Q: The target is a DUF4406 domain-containing protein from Lachnospiraceae.

Target sequence: MGKSKLVYIASPYAGDVETNVQFAKAACRYAIGQGATPVAPHLLYPQILADGIPEEREAGLRMGLRVLEACDEIWLCGGRITLGMRVELATAESFELPVRRIRKI

Starting minibinder: SEEELEATTKAFVKLIKLGAKRFVEEGMPDEEVRAIIFKGLKDFEKKMYGESALSPENIKILESTAQEILIGARHLAELKAAR

A: Every structure and binding effect discussed here is a computational prediction, not a measurement.

Q: The binder's Ile71, in helix 3, lies against the target's Glu58, Leu61 and Arg62. What is the binding consequence of Ile71Glu?

A: Greatly reduced binding is predicted, so the starting design remains the baseline, the best so far. The mutant cannot be placed reliably on the target. A carboxylate probably suits neither the nonpolar Leu61 nor the negative Glu58.

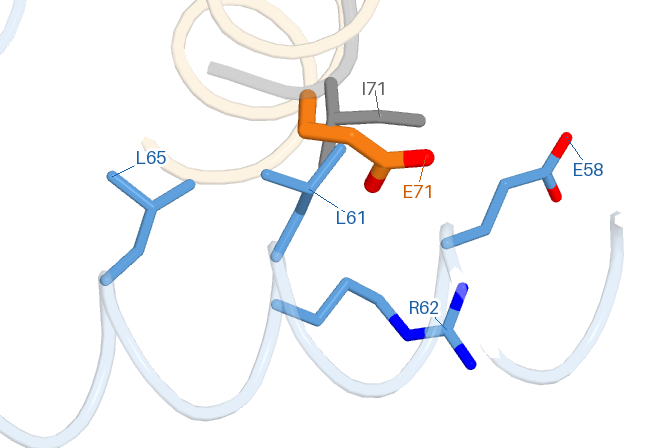
Ile71Glu beside target Glu58, Leu61, Arg62 and Leu65, with the old side chain gray, the new one orange and target residues blue. Dashes in these pictures mark polar contacts in a single prediction; a bond that most other predictions lack is treated as absent in the text.

Q: The binder's His75, in helix 3, touches target Leu65. Where does His75Tyr stand relative to the baseline?

A: Far ahead in the prediction, and it becomes the baseline. Tyrosine keeps Leu65, reaches target Phe95 and hydrogen bonds to target Glu69, while binder Leu79 also meets Phe95. The larger ring likely covers this nonpolar patch better, with its hydroxyl finding a partner at the edge.

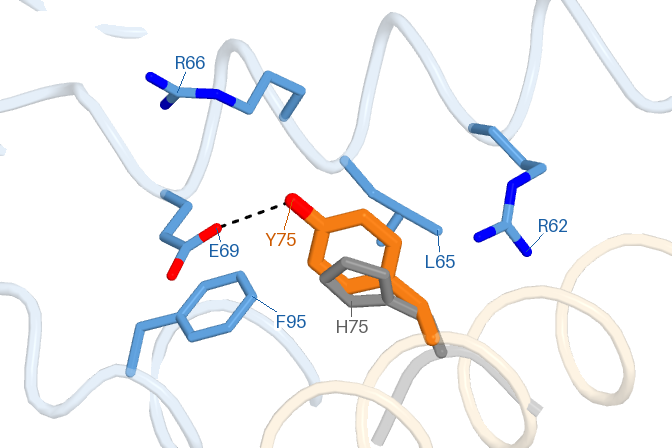
His75Tyr with target Arg62, Leu65, Arg66, Glu69 and Phe95.

Q: Gln67, in binder helix 3, now only grazes target Arg57, Glu58 and Leu61. How does Gln67Val affect recognition?

A: Predicted recognition improves, and this replacement is carried forward too. Valine rests against Glu58 and the binder shifts. Its Glu2 gains salt bridges to target Arg101 and Arg103, and its Leu5 meets target Ile81, while its Glu6, Thr9 and Val13 lose target Arg86. A compact nonpolar side chain may let the helices settle better.

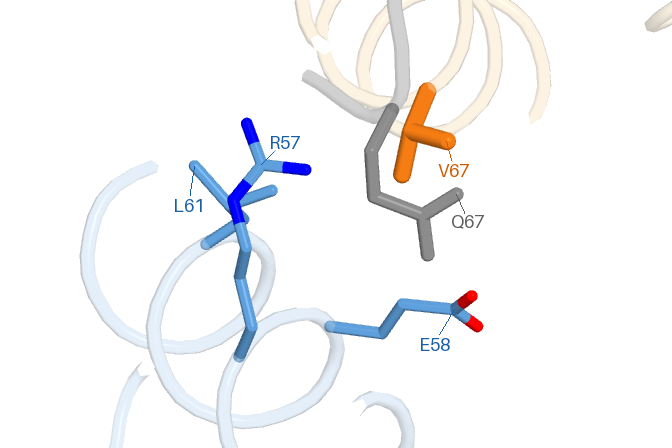
Gln67Val with target Arg57, Glu58 and Leu61.

Q: Val13, in binder helix 1, contacts target Ala90. Is binding increased, decreased or unchanged by Val13Ile?

A: Essentially unchanged in the model, so valine stays. Isoleucine keeps Ala90 and extends to target Glu93, but extra hydrocarbon beside a charged residue probably offers little.

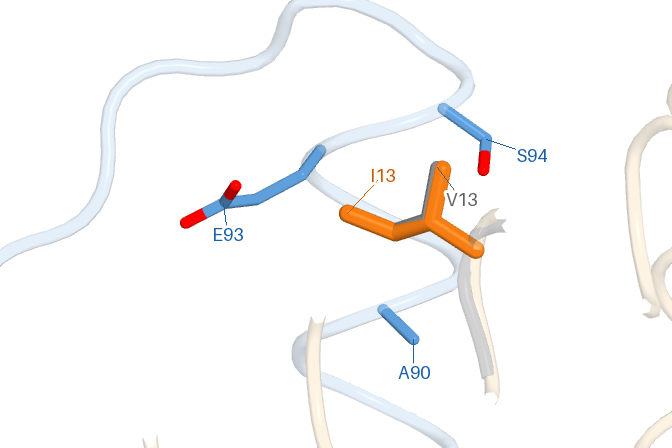
Val13Ile with target Ala90, Glu93 and Ser94.

Q: Ser64, in binder helix 3, hydrogen bonds to target Arg57 through both backbone and side chain. How would you describe the impact of Ser64Asp?

A: Negligible, most likely, and serine stays. Only the backbone bond remains, and aspartate forms no salt bridge with the arginine. This suggests that the serine hydroxyl is dispensable.

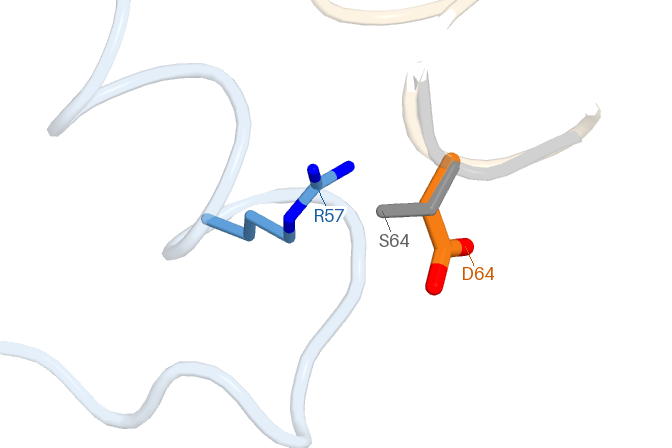
Ser64Asp with target Arg57.

Q: Phe23, in binder helix 1, has no consistent contact with the target. Is Phe23Leu a poorer binder than the baseline?

A: Yes, it is predicted to be poorer and is dropped. Leucine makes no consistent contact either, yet the binder moves. Its Glu2 and Leu5 lose their hold on target Arg101, Arg103 and Ile81, while its Glu6 and Val13 return to Arg86. Local contacts don't explain this, though the ring may support the binder's own fold.

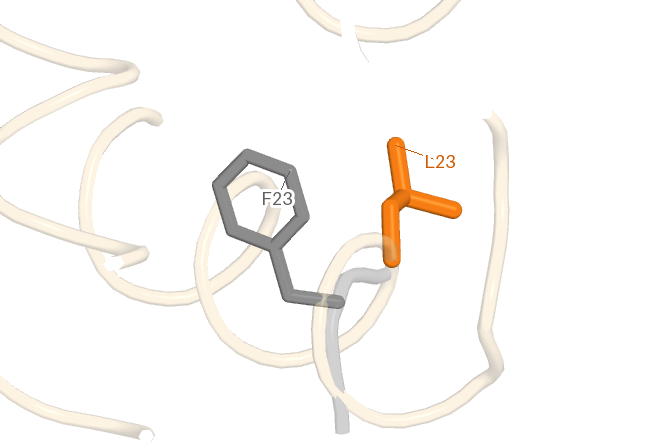
Phe23Leu, with the old binder laid onto the new pose and no target residue close enough to draw.

Q: The binder's Glu57, in helix 3, also lacks a regular target partner. What does Glu57Lys mean for binding?

A: Reduced binding is expected, so glutamate stays. Lysine just brushes target Gly15, and the binder again shifts, losing the same Glu2 and Leu5 contacts. Added positive charge may be unwelcome on an arginine-rich target face, but no direct contact shows that.

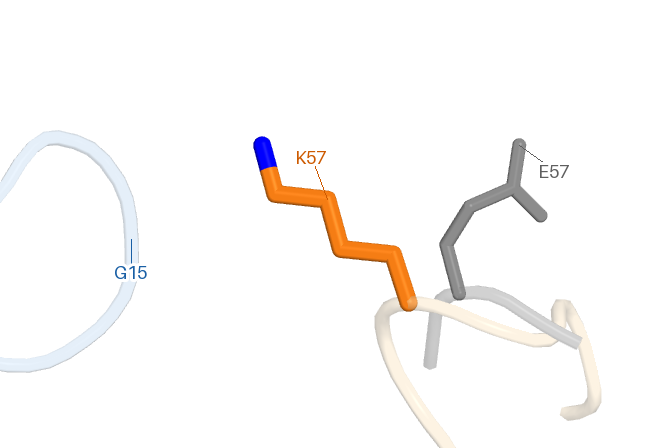
Glu57Lys with target Gly15, the old binder laid onto the new pose.

Q: Ile16, in binder helix 1, sits against target Ala90 and Thr91. Where does Ile16Ala stand?

A: Behind the baseline in the prediction, and it is set aside. Alanine no longer holds contact with the target, and the binder shifts, releasing its Glu2 salt bridges. Isoleucine's bulk seems necessary to span the gap to these small residues.

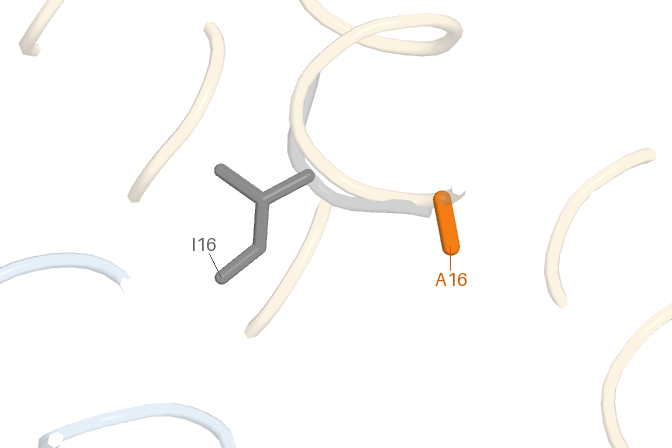
Ile16Ala, with the old binder laid onto the new pose and no target residue close enough to draw.

Q: Thr9, in binder helix 1, touches target Leu89. What happens to recognition with Thr9Tyr?

A: Predicted recognition suffers badly, so threonine stays. Tyrosine touches Leu89 and target Glu93, but binder Leu76 loses target Phe95. The ring may be too large here, disturbing the fit of helix 3 as well.

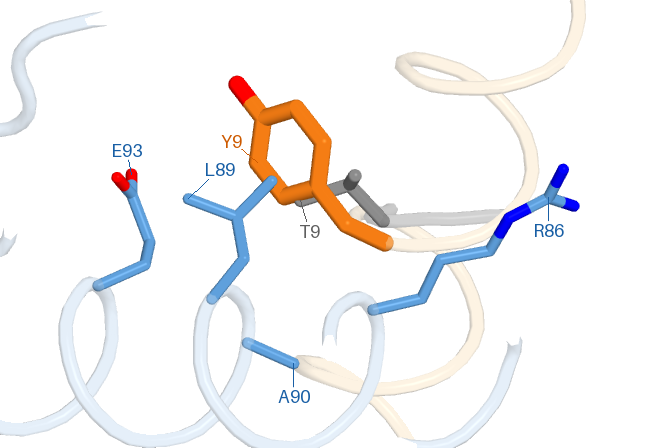
Thr9Tyr with target Arg86, Leu89, Ala90 and Glu93.

Q: The binder's Val67 rests against target Glu58. How would you classify binding with Val67Arg?

A: Decreased, according to the model, and valine is kept. Arginine forms a salt bridge with Glu58 and touches target Leu61, but the binder shifts and its Glu2 and Leu5 contacts break. Both glutamine and arginine trail valine, suggesting that a compact nonpolar group is worth more here than a long polar one, even with a charge partner.

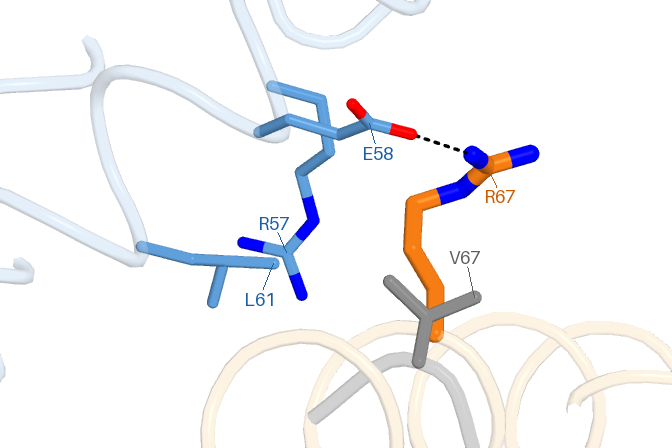
Val67Arg with target Arg57, Glu58 and Leu61.

Q: The binder's Ile71 still contacts target Glu58, Leu61 and Arg62. What is the impact of Ile71Leu?

A: Probably negligible, so isoleucine stays. Leucine keeps Glu58 and Leu61 but loses Arg62, and some contacts elsewhere on helix 3 lapse. Similar size and nonpolar character appear to be enough.

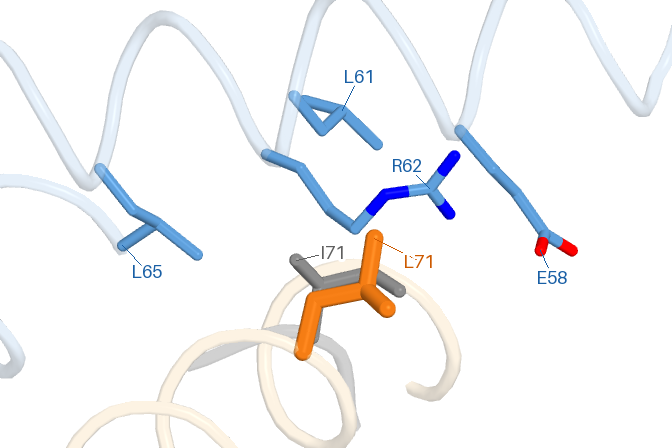
Ile71Leu with target Glu58, Leu61, Arg62 and Leu65.

Q: At that same site, does Ile71Gln make a poorer binder?

A: Yes, a far poorer one in the prediction, and it is discarded. Glutamine touches the same target residues as isoleucine, but the binder shifts and loses its Glu2 and Leu5 contacts. Since a neutral amide fares badly, as glutamate does, while leucine is tolerated, the likely problem is burying a polar group against Leu61, rather than charge alone.

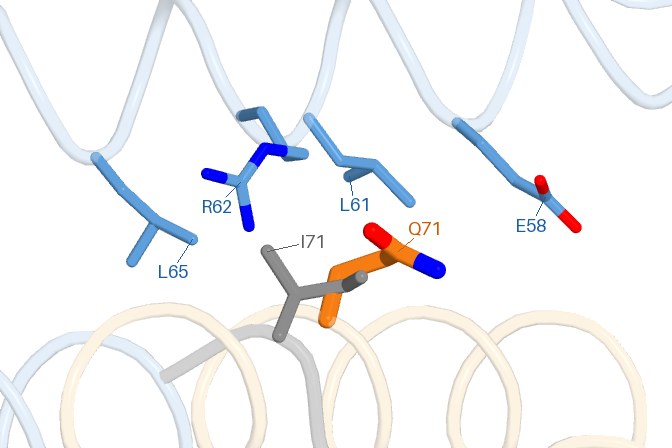
Ile71Gln with target Glu58, Leu61, Arg62 and Leu65.

Q: Leu5, in binder helix 1, lies against target Ile81 and Arg86. What is the consequence of Leu5Ala?

A: Predicted binding is about unaltered, and leucine stays. Alanine only skims Arg86, and binder Glu2 loses target Arg101. Binder Thr9 gains a hydrogen bond to Arg86 as Thr8 loses one, which may partly compensate. So losing Leu5's contacts probably cannot, by itself, explain the weaker predictions for the shifted mutants.

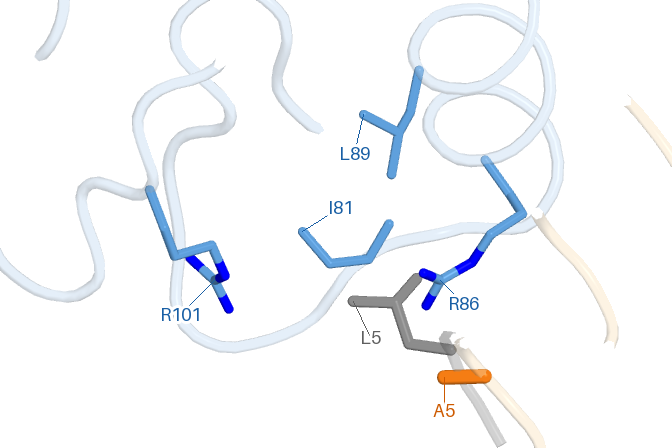
Leu5Ala with target Ile81, Arg86, Leu89 and Arg101.

Q: Glu78, in binder helix 3, forms a salt bridge with target Arg62. How does Glu78Lys compare with the baseline?

A: It is predicted to fall behind, so glutamate stays. Lysine finds no lasting partner, and the binder shifts, again losing its Glu2 salt bridges. Exchanging attraction to Arg62 for a like charge is the likely cost.

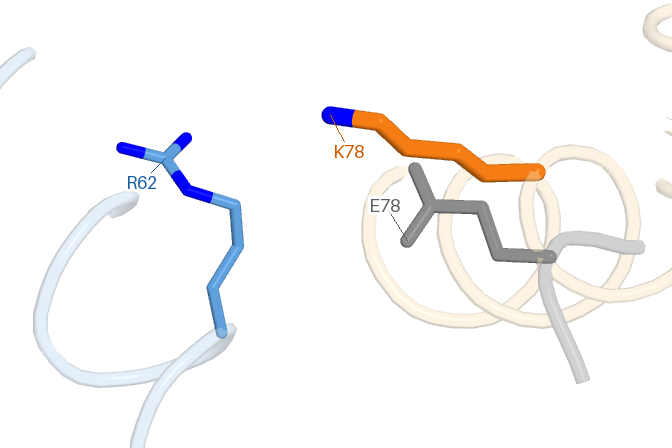
Glu78Lys with target Arg62.

Q: Gly72, in binder helix 3, makes only faint contact with target Leu65 and Thr91. How does Gly72Met affect recognition?

A: Recognition suffers greatly in the model, and glycine is kept. Methionine contacts Leu65, Thr91 and target Phe95, but the binder's Ile16, Val67 and Tyr75 lose Thr91, Glu58 and Arg62 respectively. Glycine probably allows a close approach that a long side chain obstructs.

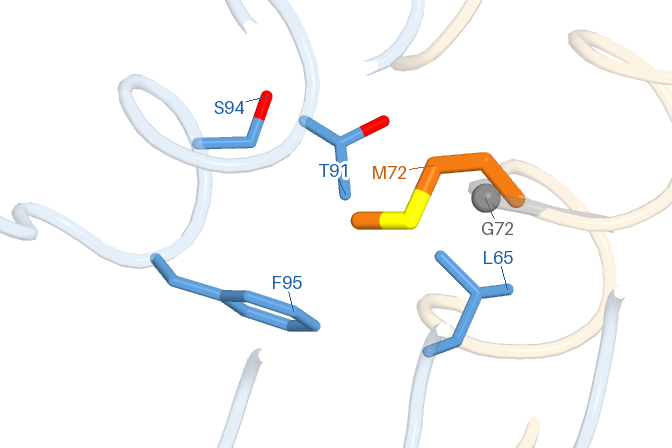
Gly72Met with target Leu65, Thr91, Ser94 and Phe95.

Q: Glu4, in binder helix 1, is only just in reach of target Arg86. Does Glu4Ile increase binding, decrease it or leave it unchanged?

A: Predicted binding is about unchanged, so glutamate stays. Isoleucine is equally marginal to Arg86, and binder Thr8 loses its hydrogen bond to that residue. The position seems too peripheral for its chemistry to matter much.

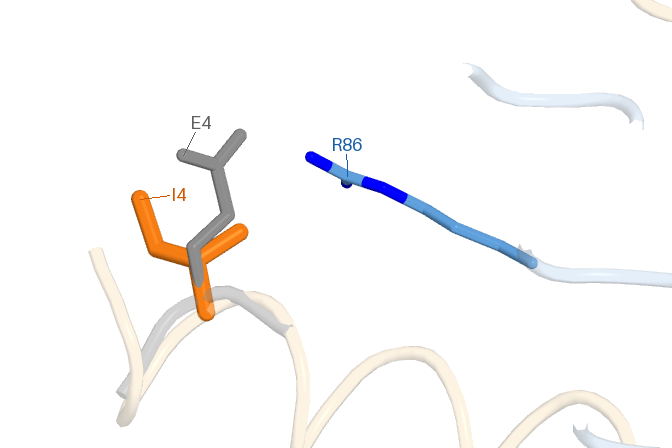
Glu4Ile with target Arg86.

Q: Thr65, in binder helix 3, touches target Leu83. What is the impact of Thr65Tyr?

A: Strongly negative, most likely, and threonine stays. Tyrosine contacts target Leu83, Gly84 and Val87 and hydrogen bonds to the backbone of Gly84. Those additions don't explain the outcome, though the ring may crowd a site better suited to a small residue.

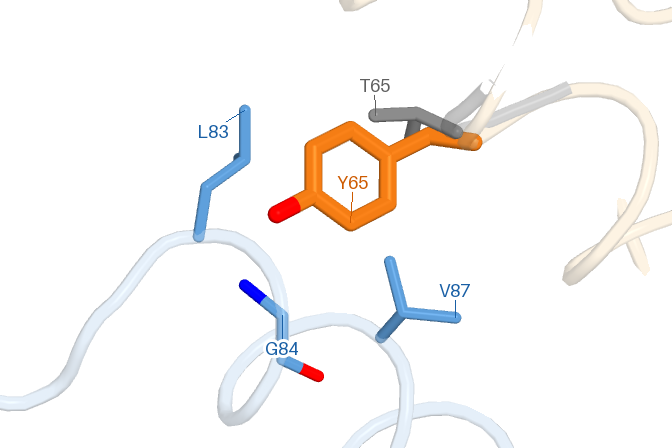
Thr65Tyr with target Leu83, Gly84 and Val87.

Q: Which design is best overall?

A: The one carrying Gln67Val+His75Tyr. It is predicted to bind far better than the start, with a confidently modelled interface.

Final sequence: SEEELEATTKAFVKLIKLGAKRFVEEGMPDEEVRAIIFKGLKDFEKKMYGESALSPENIKILESTAVEILIGARYLAELKAAR

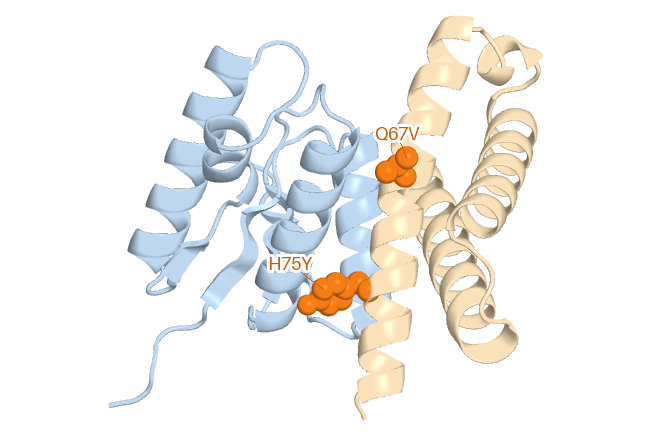
The final complex, with the target pale blue, the binder pale orange and the side chains of Gln67Val+His75Tyr as orange spheres.

Q: What does this target want from a binder?

A: The predictions favor two helices covering a largely nonpolar surface bordered by charges. On binder helix 3, they favor tyrosine at 75, lying across target Leu65 and Phe95 and hydrogen bonding to Glu69. They also favor isoleucine or leucine at 71 against Leu61, compact valine at 67 beside Glu58, and glutamate at 78 opposite Arg62.

On binder helix 1, they favor the nonpolar bulk of Ile16 against target Ala90 and Thr91, and keeping Phe23 away from the interface. The binder's Phe12, Glu68, Ile69, Leu76 and Leu79 also meet the target, but no replacement tests them. Binder positions 4, 5, 13 and 64 tolerate the replacements tried.

The predictions disfavor polar groups at binder position 71, long polar side chains at 67, and lysine at 57 or 78. They strongly disfavor bulky replacements for the binder's Thr9, Thr65 and Gly72, even when these add contacts with the target.